Client: The target is an exosome protein with this sequence: MGKININVSATDYDRSSKEITKTLVGLEDMVHEKDGFVVTDSEFAFGWHFYVVSVRTDLVEKLADQMGQDFQKLKGKGSEKKFLSWLTQKMEKTSLRVKFAIKEEMESSKYGIF

The starting minibinder is: MHIQKLTEDELQLVIKAMKIMAEEGKGEYWVDENGNISLLTKNAIAAVDPKTLQVMTDPGPDPDFMKVLNKVKAEHARKKNQ

Co-folded model of the target and the binder:
Amino acid sequence: MGKININVSATDYDRSSKEITKTLVGLEDMVHEKDGFVVTDSEFAFGWHFYVVSVRTDLVEKLADQMGQDFQKLKGKGSEKKFLSWLTQKMEKTSLRVKFAIKEEMESSKYGIF
Amino acid sequence: MHIQKLTEDELQLVIKAMKIMAEEGKGEYWVDENGNISLLTKNAIAAVDPKTLQVMTDPGPDPDFMKVLNKVKAEHARKKNQ
Repeated sequence: MGKININVSATDYDRSSKEITKTLVGLEDMVHEKDGFVVTDSEFAFGWHFYVVSVRTDLVEKLADQMGQDFQKLKGKGSEKKFLSWLTQKMEKTSLRVKFAIKEEMESSKYGIF
Repeated sequence: MHIQKLTEDELQLVIKAMKIMAEEGKGEYWVDENGNISLLTKNAIAAVDPKTLQVMTDPGPDPDFMKVLNKVKAEHARKKNQ
């Protein structure tokens, strides 16, 4: 059974992980699933917590089936990116500073910012 | 995530660019209780640890941030030549 690993960056680990958990439990309840995700401990640096949320791909597929065309209209190439967009939208109603990424390298330069 | 050690001069240019981004409404700028400096945009995080002279960008630098930083760097270079 496949999973996606979502890199989470947040200034408040306790609050952000609780809100993410609440959102994903809500999804599990809607599609009648259990044990669909895991939230790791965080590492702290630069004033930010970095952690991982692992989500079963069949949970993502069930969200897509439930949403139909609304899921397909989400930003991003492919279901993984669309799922990140969905999760971002759910977190926008909080005051929390949170960013999501799937393991993805964004290079502005081979030599960094300088 | 990209992390780079900077000189103090380079760090000041980064901080200036972060402030300009916020002044232009393109991100949120703040300094936390430990002195860490953050810029949060729609596309990315940039954060500075002034004790270690490091800048972190995650997942990488925001393209708009890079445009601002390059203008700040160019202005700085021109003033050094005067």

Where do they meet?

Consultant: The binder's strands cover target F46, W48 and F50, with R97 and K99 alongside, while its helices meet target I113 and F114. Every structure and binding outcome here is computed rather than measured.

Client: Binder I45 rests on target W48 and K99, and binder D49 on target F46. What about I45G with D49Y?

Consultant: Predicted affinity is far lower, and no reliable complex emerges. Glycine probably leaves a cavity over W48, though the tyrosine may contribute.

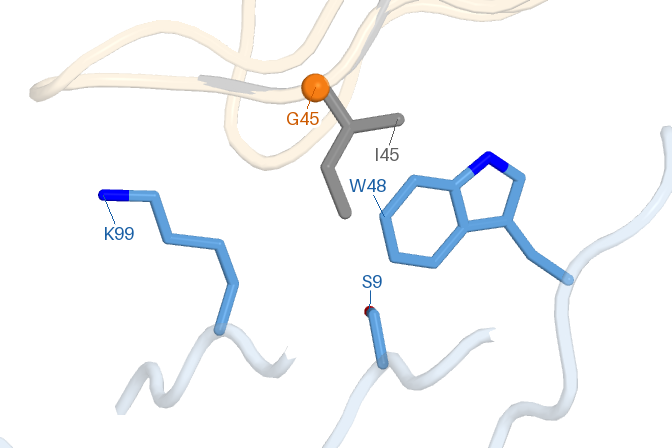
I45G overlaid on the parent pose near target W48 and K99, with the old side chain gray, the new residue orange and the target blue. Dashes in these pictures mark polar contacts in a single prediction; the description keeps to bonds found in a majority of the models.

Client: And Q4H, I45R and Q54D? Besides I45's contacts, Q4 hydrogen-bonds to the target's I113 backbone and Q54 touches target F46.

Consultant: This mutant is predicted to bind far worse, with no dependable placement. Arginine may be repelled by target K99.

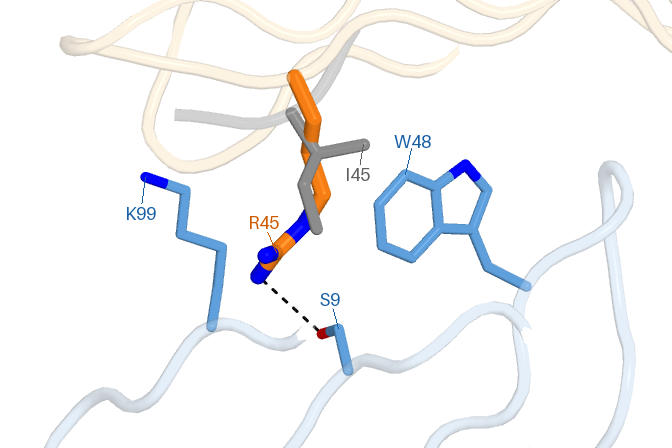
I45R near target W48 and K99.

Client: What of M1V, E10W and K73W? M1 touches target F50, the others target F114.

Consultant: Computed binding goes down sharply. W10 still meets F114, but V1 and W73 lack steady contacts, perhaps because long, flexible side chains reach better.

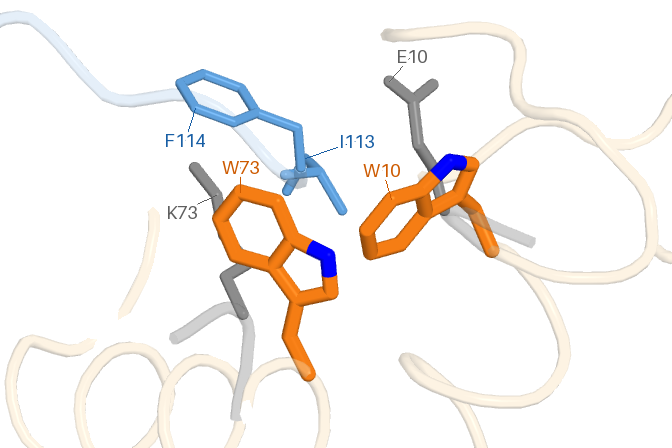
K73W and E10W near target I113 and F114.

Client: How about M1Q, S38N and A44G? M1 lies on target F50, S38 hydrogen-bonds to target W48, and A44 grazes target K99.

Consultant: They are predicted to be very damaging. The binder's placement becomes uncertain, so contacts cannot identify the cause.

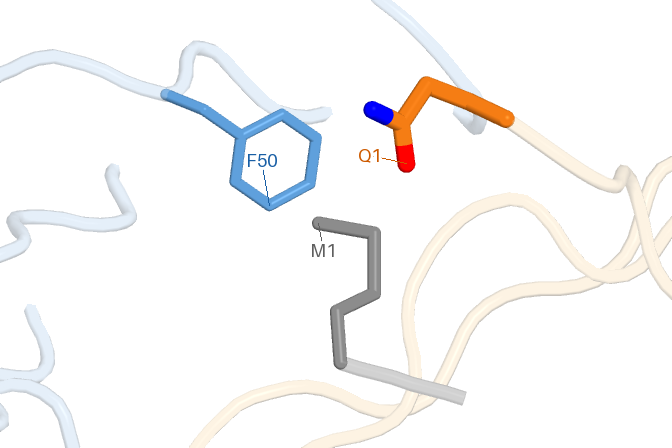
M1Q overlaid on the parent pose near target F50.

Client: W30 lies against target W48 and R97, and N43 brushes target K99. What do W30L and N43A do?

Consultant: Predicted affinity is much lower, without a convincing complex. Leucine probably cannot replace a broad ring suited to both aromatic and arginine neighbors.

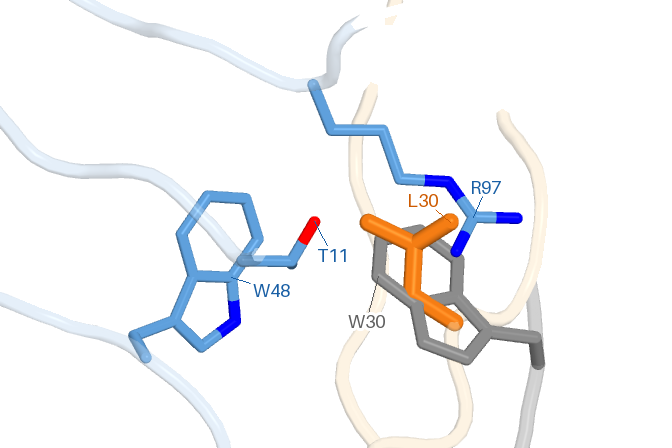
W30L overlaid on the parent pose near target W48 and R97.

Client: And H2N, E10K and P61H? H2 grazes target M106 and E107, E10 meets target F114, and P61 target I113.

Consultant: This mutant is predicted to bind better and becomes the parent sequence. N2 hydrogen-bonds to the target's K110 backbone, K10 stays on F114, and H61 only skims the target. The new bond may help, but no substitution is isolated.

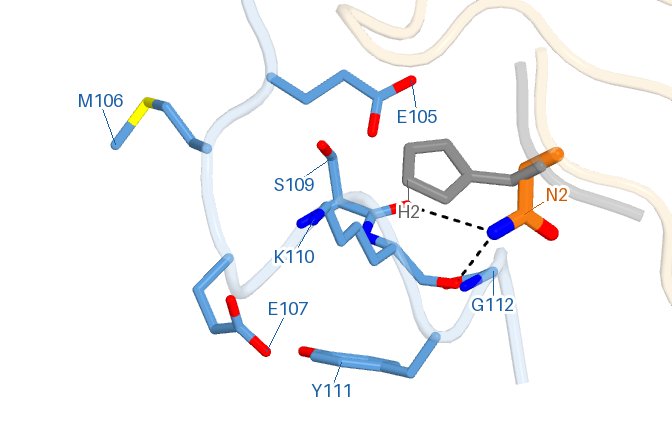
H2N near target M106, E107 and K110.

Client: What about I3M and Q4Y? I3 touches target F46, and Q4 bonds to the target's I113 backbone.

Consultant: Computed binding goes down. M3 keeps its contact, while Y4 leans on I113 without the hydrogen bond, a plausible cause.

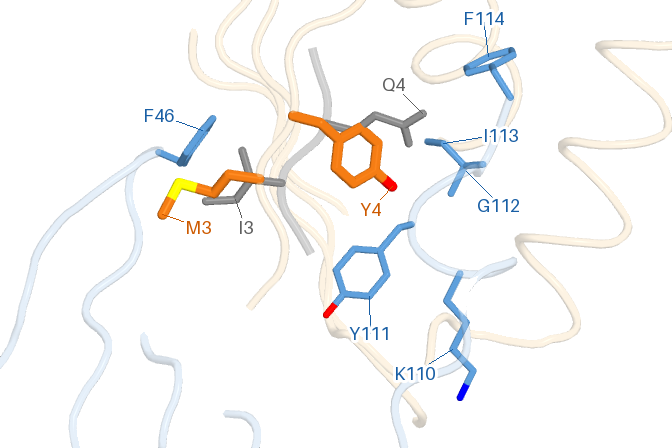
Q4Y and I3M near target F46 and I113.

Client: V14 sits against target I113 and F114, and W30 against target W48 and R97. How do V14F and W30D fare?

Consultant: They are predicted to be severely damaging. F14 retains only I113, and D30 scarcely reaches R97. Losing the tryptophan again looks costly, though it never changes alone.

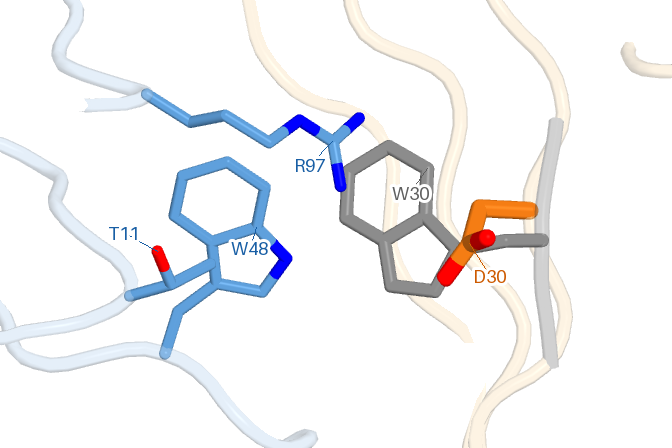
W30D near target W48 and R97.

Client: And L40M, K42A and M56W? L40 touches target R97, K42's backbone bonds to target K99, and M56 covers target F46 and F50.

Consultant: Predicted affinity is lower. The backbone bond survives, M40 adds target K99, and W56 adds target S9 and W48. Binder S38 stops packing against W48, so the larger ring may crowd this patch.

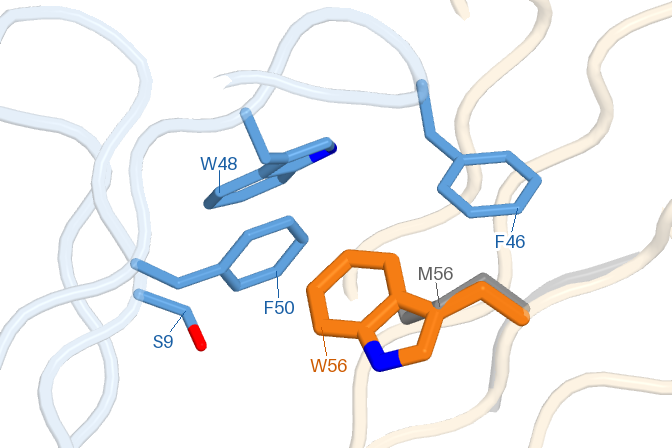
M56W near target S9, F46, W48 and F50.

Client: What of Q4E, D58F and P59S? Q4 bonds to target I113, D58 has no stable partner, and P59 touches target E105.

Consultant: Computed binding goes up, making this the parent sequence. F58 nestles among target N7, V8, S9, F50, K99, F100, A101 and M106. E4 bonds to the target backbone at I113 and F114, while S59 makes only glancing contact. Burying the ring plausibly helps, as may E4.

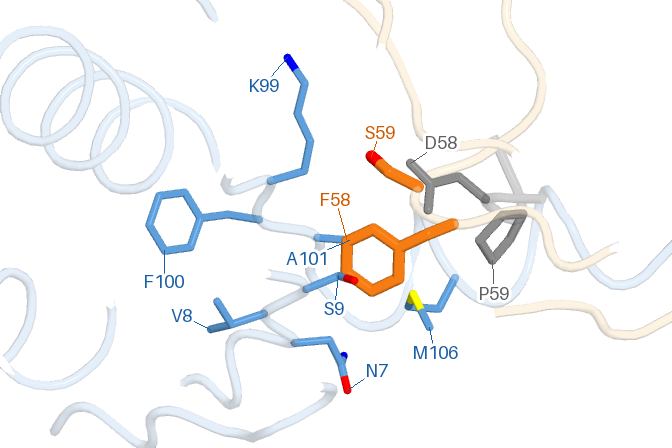
D58F and P59S near target N7, S9, F100, A101 and M106.

Client: K10 lies on target F114, and S59 brushes target F100, A101, E105 and M106. What if K10E and S59P restore the originals?

Consultant: The pair is predicted to be advantageous and joins the parent sequence. E10 keeps F114, P59 rests on A101, and binder M1 gains packing and a backbone bond with M106. Proline may steady the loop following binder F58.

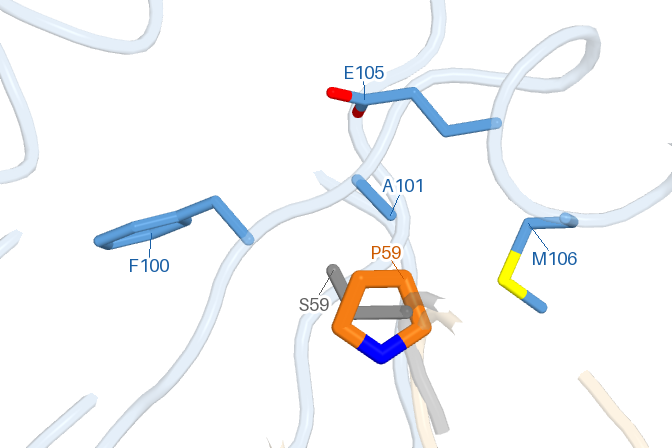
S59P near target A101 and M106.

Client: And E4R, I45T and D49T? E4 bonds to target I113 and F114, I45 covers target W48 and K99, and D49 meets target F46.

Consultant: That mutant is predicted to bind much worse. R4 loses the I113 bond and T45 loses K99, while T49 keeps F46. Either loss could matter.

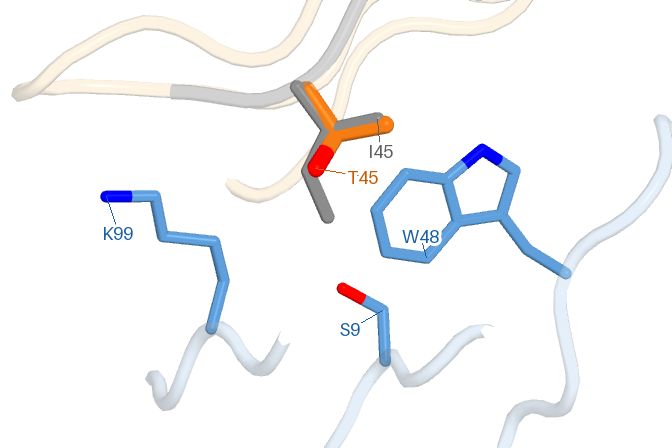
I45T near target W48 and K99.

Client: How about N2V, K42Q and F58Q? N2 touches target K110, K42's backbone bonds to target K99, and F58 fills its pocket.

Consultant: Computed binding goes down. V2 adds target Y111 and Q42 keeps the bond. Q58 hydrogen-bonds to target S9 but covers less of the pocket, suggesting that a ring suits it better.

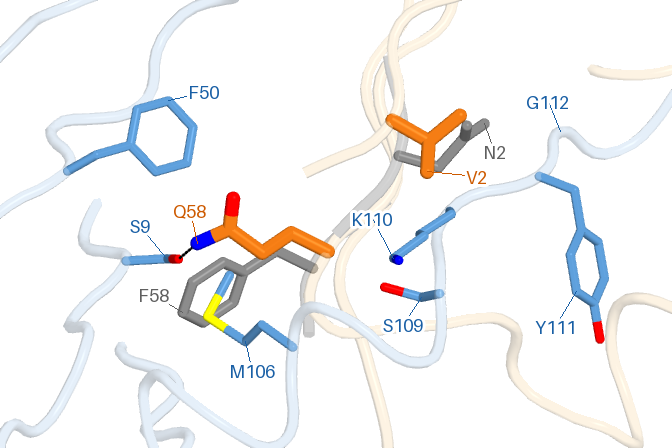
F58Q and N2V near target S9, F50, M106 and K110.

Client: D49 and Q54 both touch target F46. What do D49F and Q54W do?

Consultant: Predicted affinity is far lower, with no trustworthy arrangement. There may be no room for both rings beside F46.

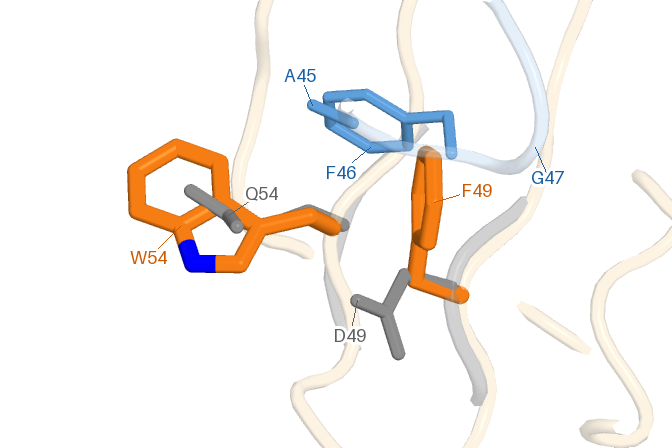
D49F and Q54W overlaid on the parent pose near target F46.

Client: And L13I, S38N and L40E? L13 meets target F114, S38 target W48, and L40 target W48, R97 and K99.

Consultant: These are predicted to be highly damaging. I13 keeps its contact and E40 forms salt bridges with R97 and K99, but neither E40 nor N38 packs against W48, although N38 hydrogen-bonds to it. Charge pairing apparently cannot replace that packing.

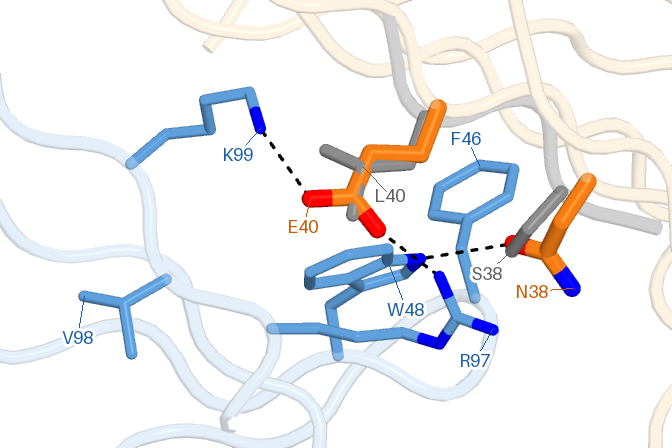
L40E and S38N near target W48, R97 and K99.

Client: What about N2W, V14I and L40R? N2 touches target K110, V14 target F114, and L40 the target's W48 patch.

Consultant: Computed binding goes down steeply, and the binder sits differently. W2 grazes target R97 and F114, I14 moves to target F46, and R40 has no steady partner. Repulsion of R40 by target R97 and K99 may contribute.

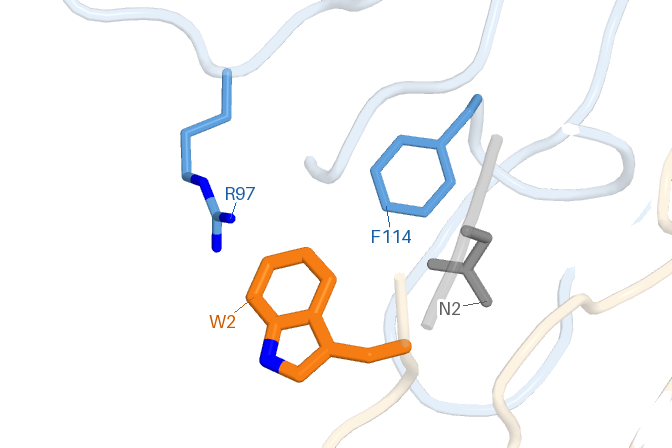
N2W near target R97 and F114, with the parent overlaid on the mutant's pose.

Client: G60 skims target S109, and M66 rests on target I113. How do G60S and M66I fare?

Consultant: They are predicted to be tolerated, with no clear gain, so the parent sequence stays. S60 only brushes the target and I66 keeps I113, suggesting that another hydrophobic residue can serve there.

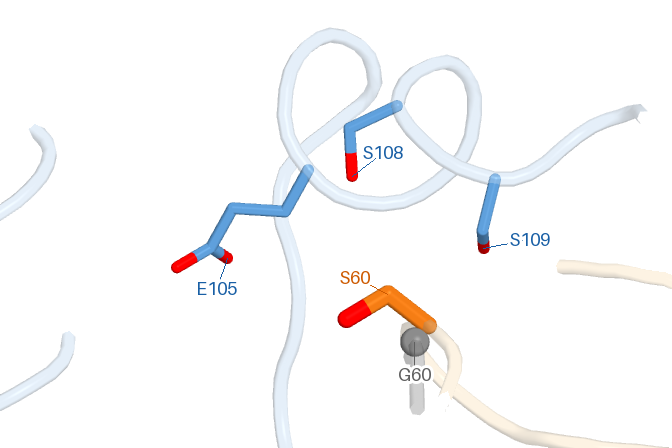
G60S near target E105, S108 and S109.

Client: And N2R with H61P? N2 touches target K110, while H61 bonds to the target's Y111 backbone and touches its I113.

Consultant: Predicted affinity is about unchanged, and neither substitution is kept. R2 makes only light contact, and P61 retains I113 without the hydrogen bond, which therefore seems dispensable.

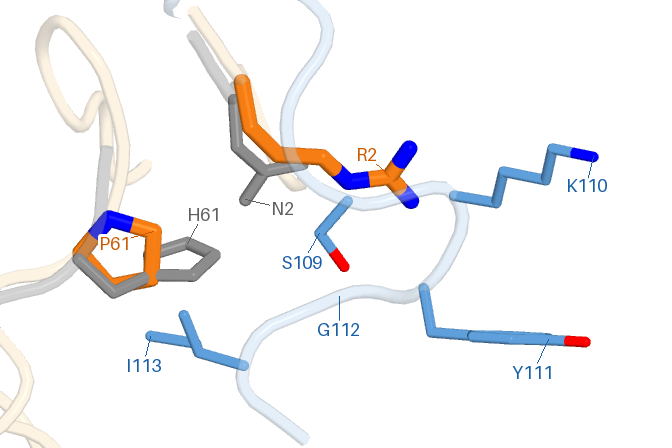
N2R and H61P near target K110, Y111 and I113.

Client: Which design comes out best?

Consultant: The one carrying H2N, Q4E, D58F and P61H, predicted to bind far better than the start: MNIEKLTEDELQLVIKAMKIMAEEGKGEYWVDENGNISLLTKNAIAAVDPKTLQVMTFPGHDPDFMKVLNKVKAEHARKKNQ

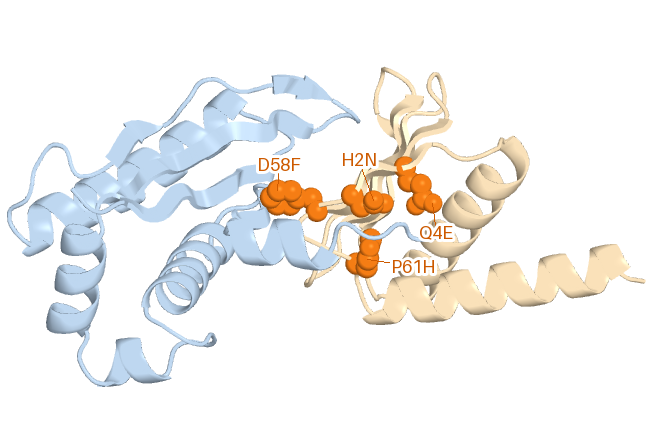
The final complex, with the target pale blue, the binder pale orange and side chains differing from the start as orange spheres.

Client: What does this target want from a binder?

Consultant: The predictions favor hydrophobic cover over target W48, R97 and K99 from binder W30, L40 and I45, with a small hydrogen-bonding S38 alongside. They also favor phenylalanine at binder position 58 followed by proline, a flexible methionine at 56, and a side chain such as glutamate at 4 that accepts hydrogen bonds from the target's I113 and F114 backbone. Binder positions 2, 60, 61 and 66 allow some variation.

They disfavor charge at 40, small or charged residues at 45, losing the ring at 30, and large aromatics at 49, 54 and 56. Because the substitutions come in groups, each preference remains an inference.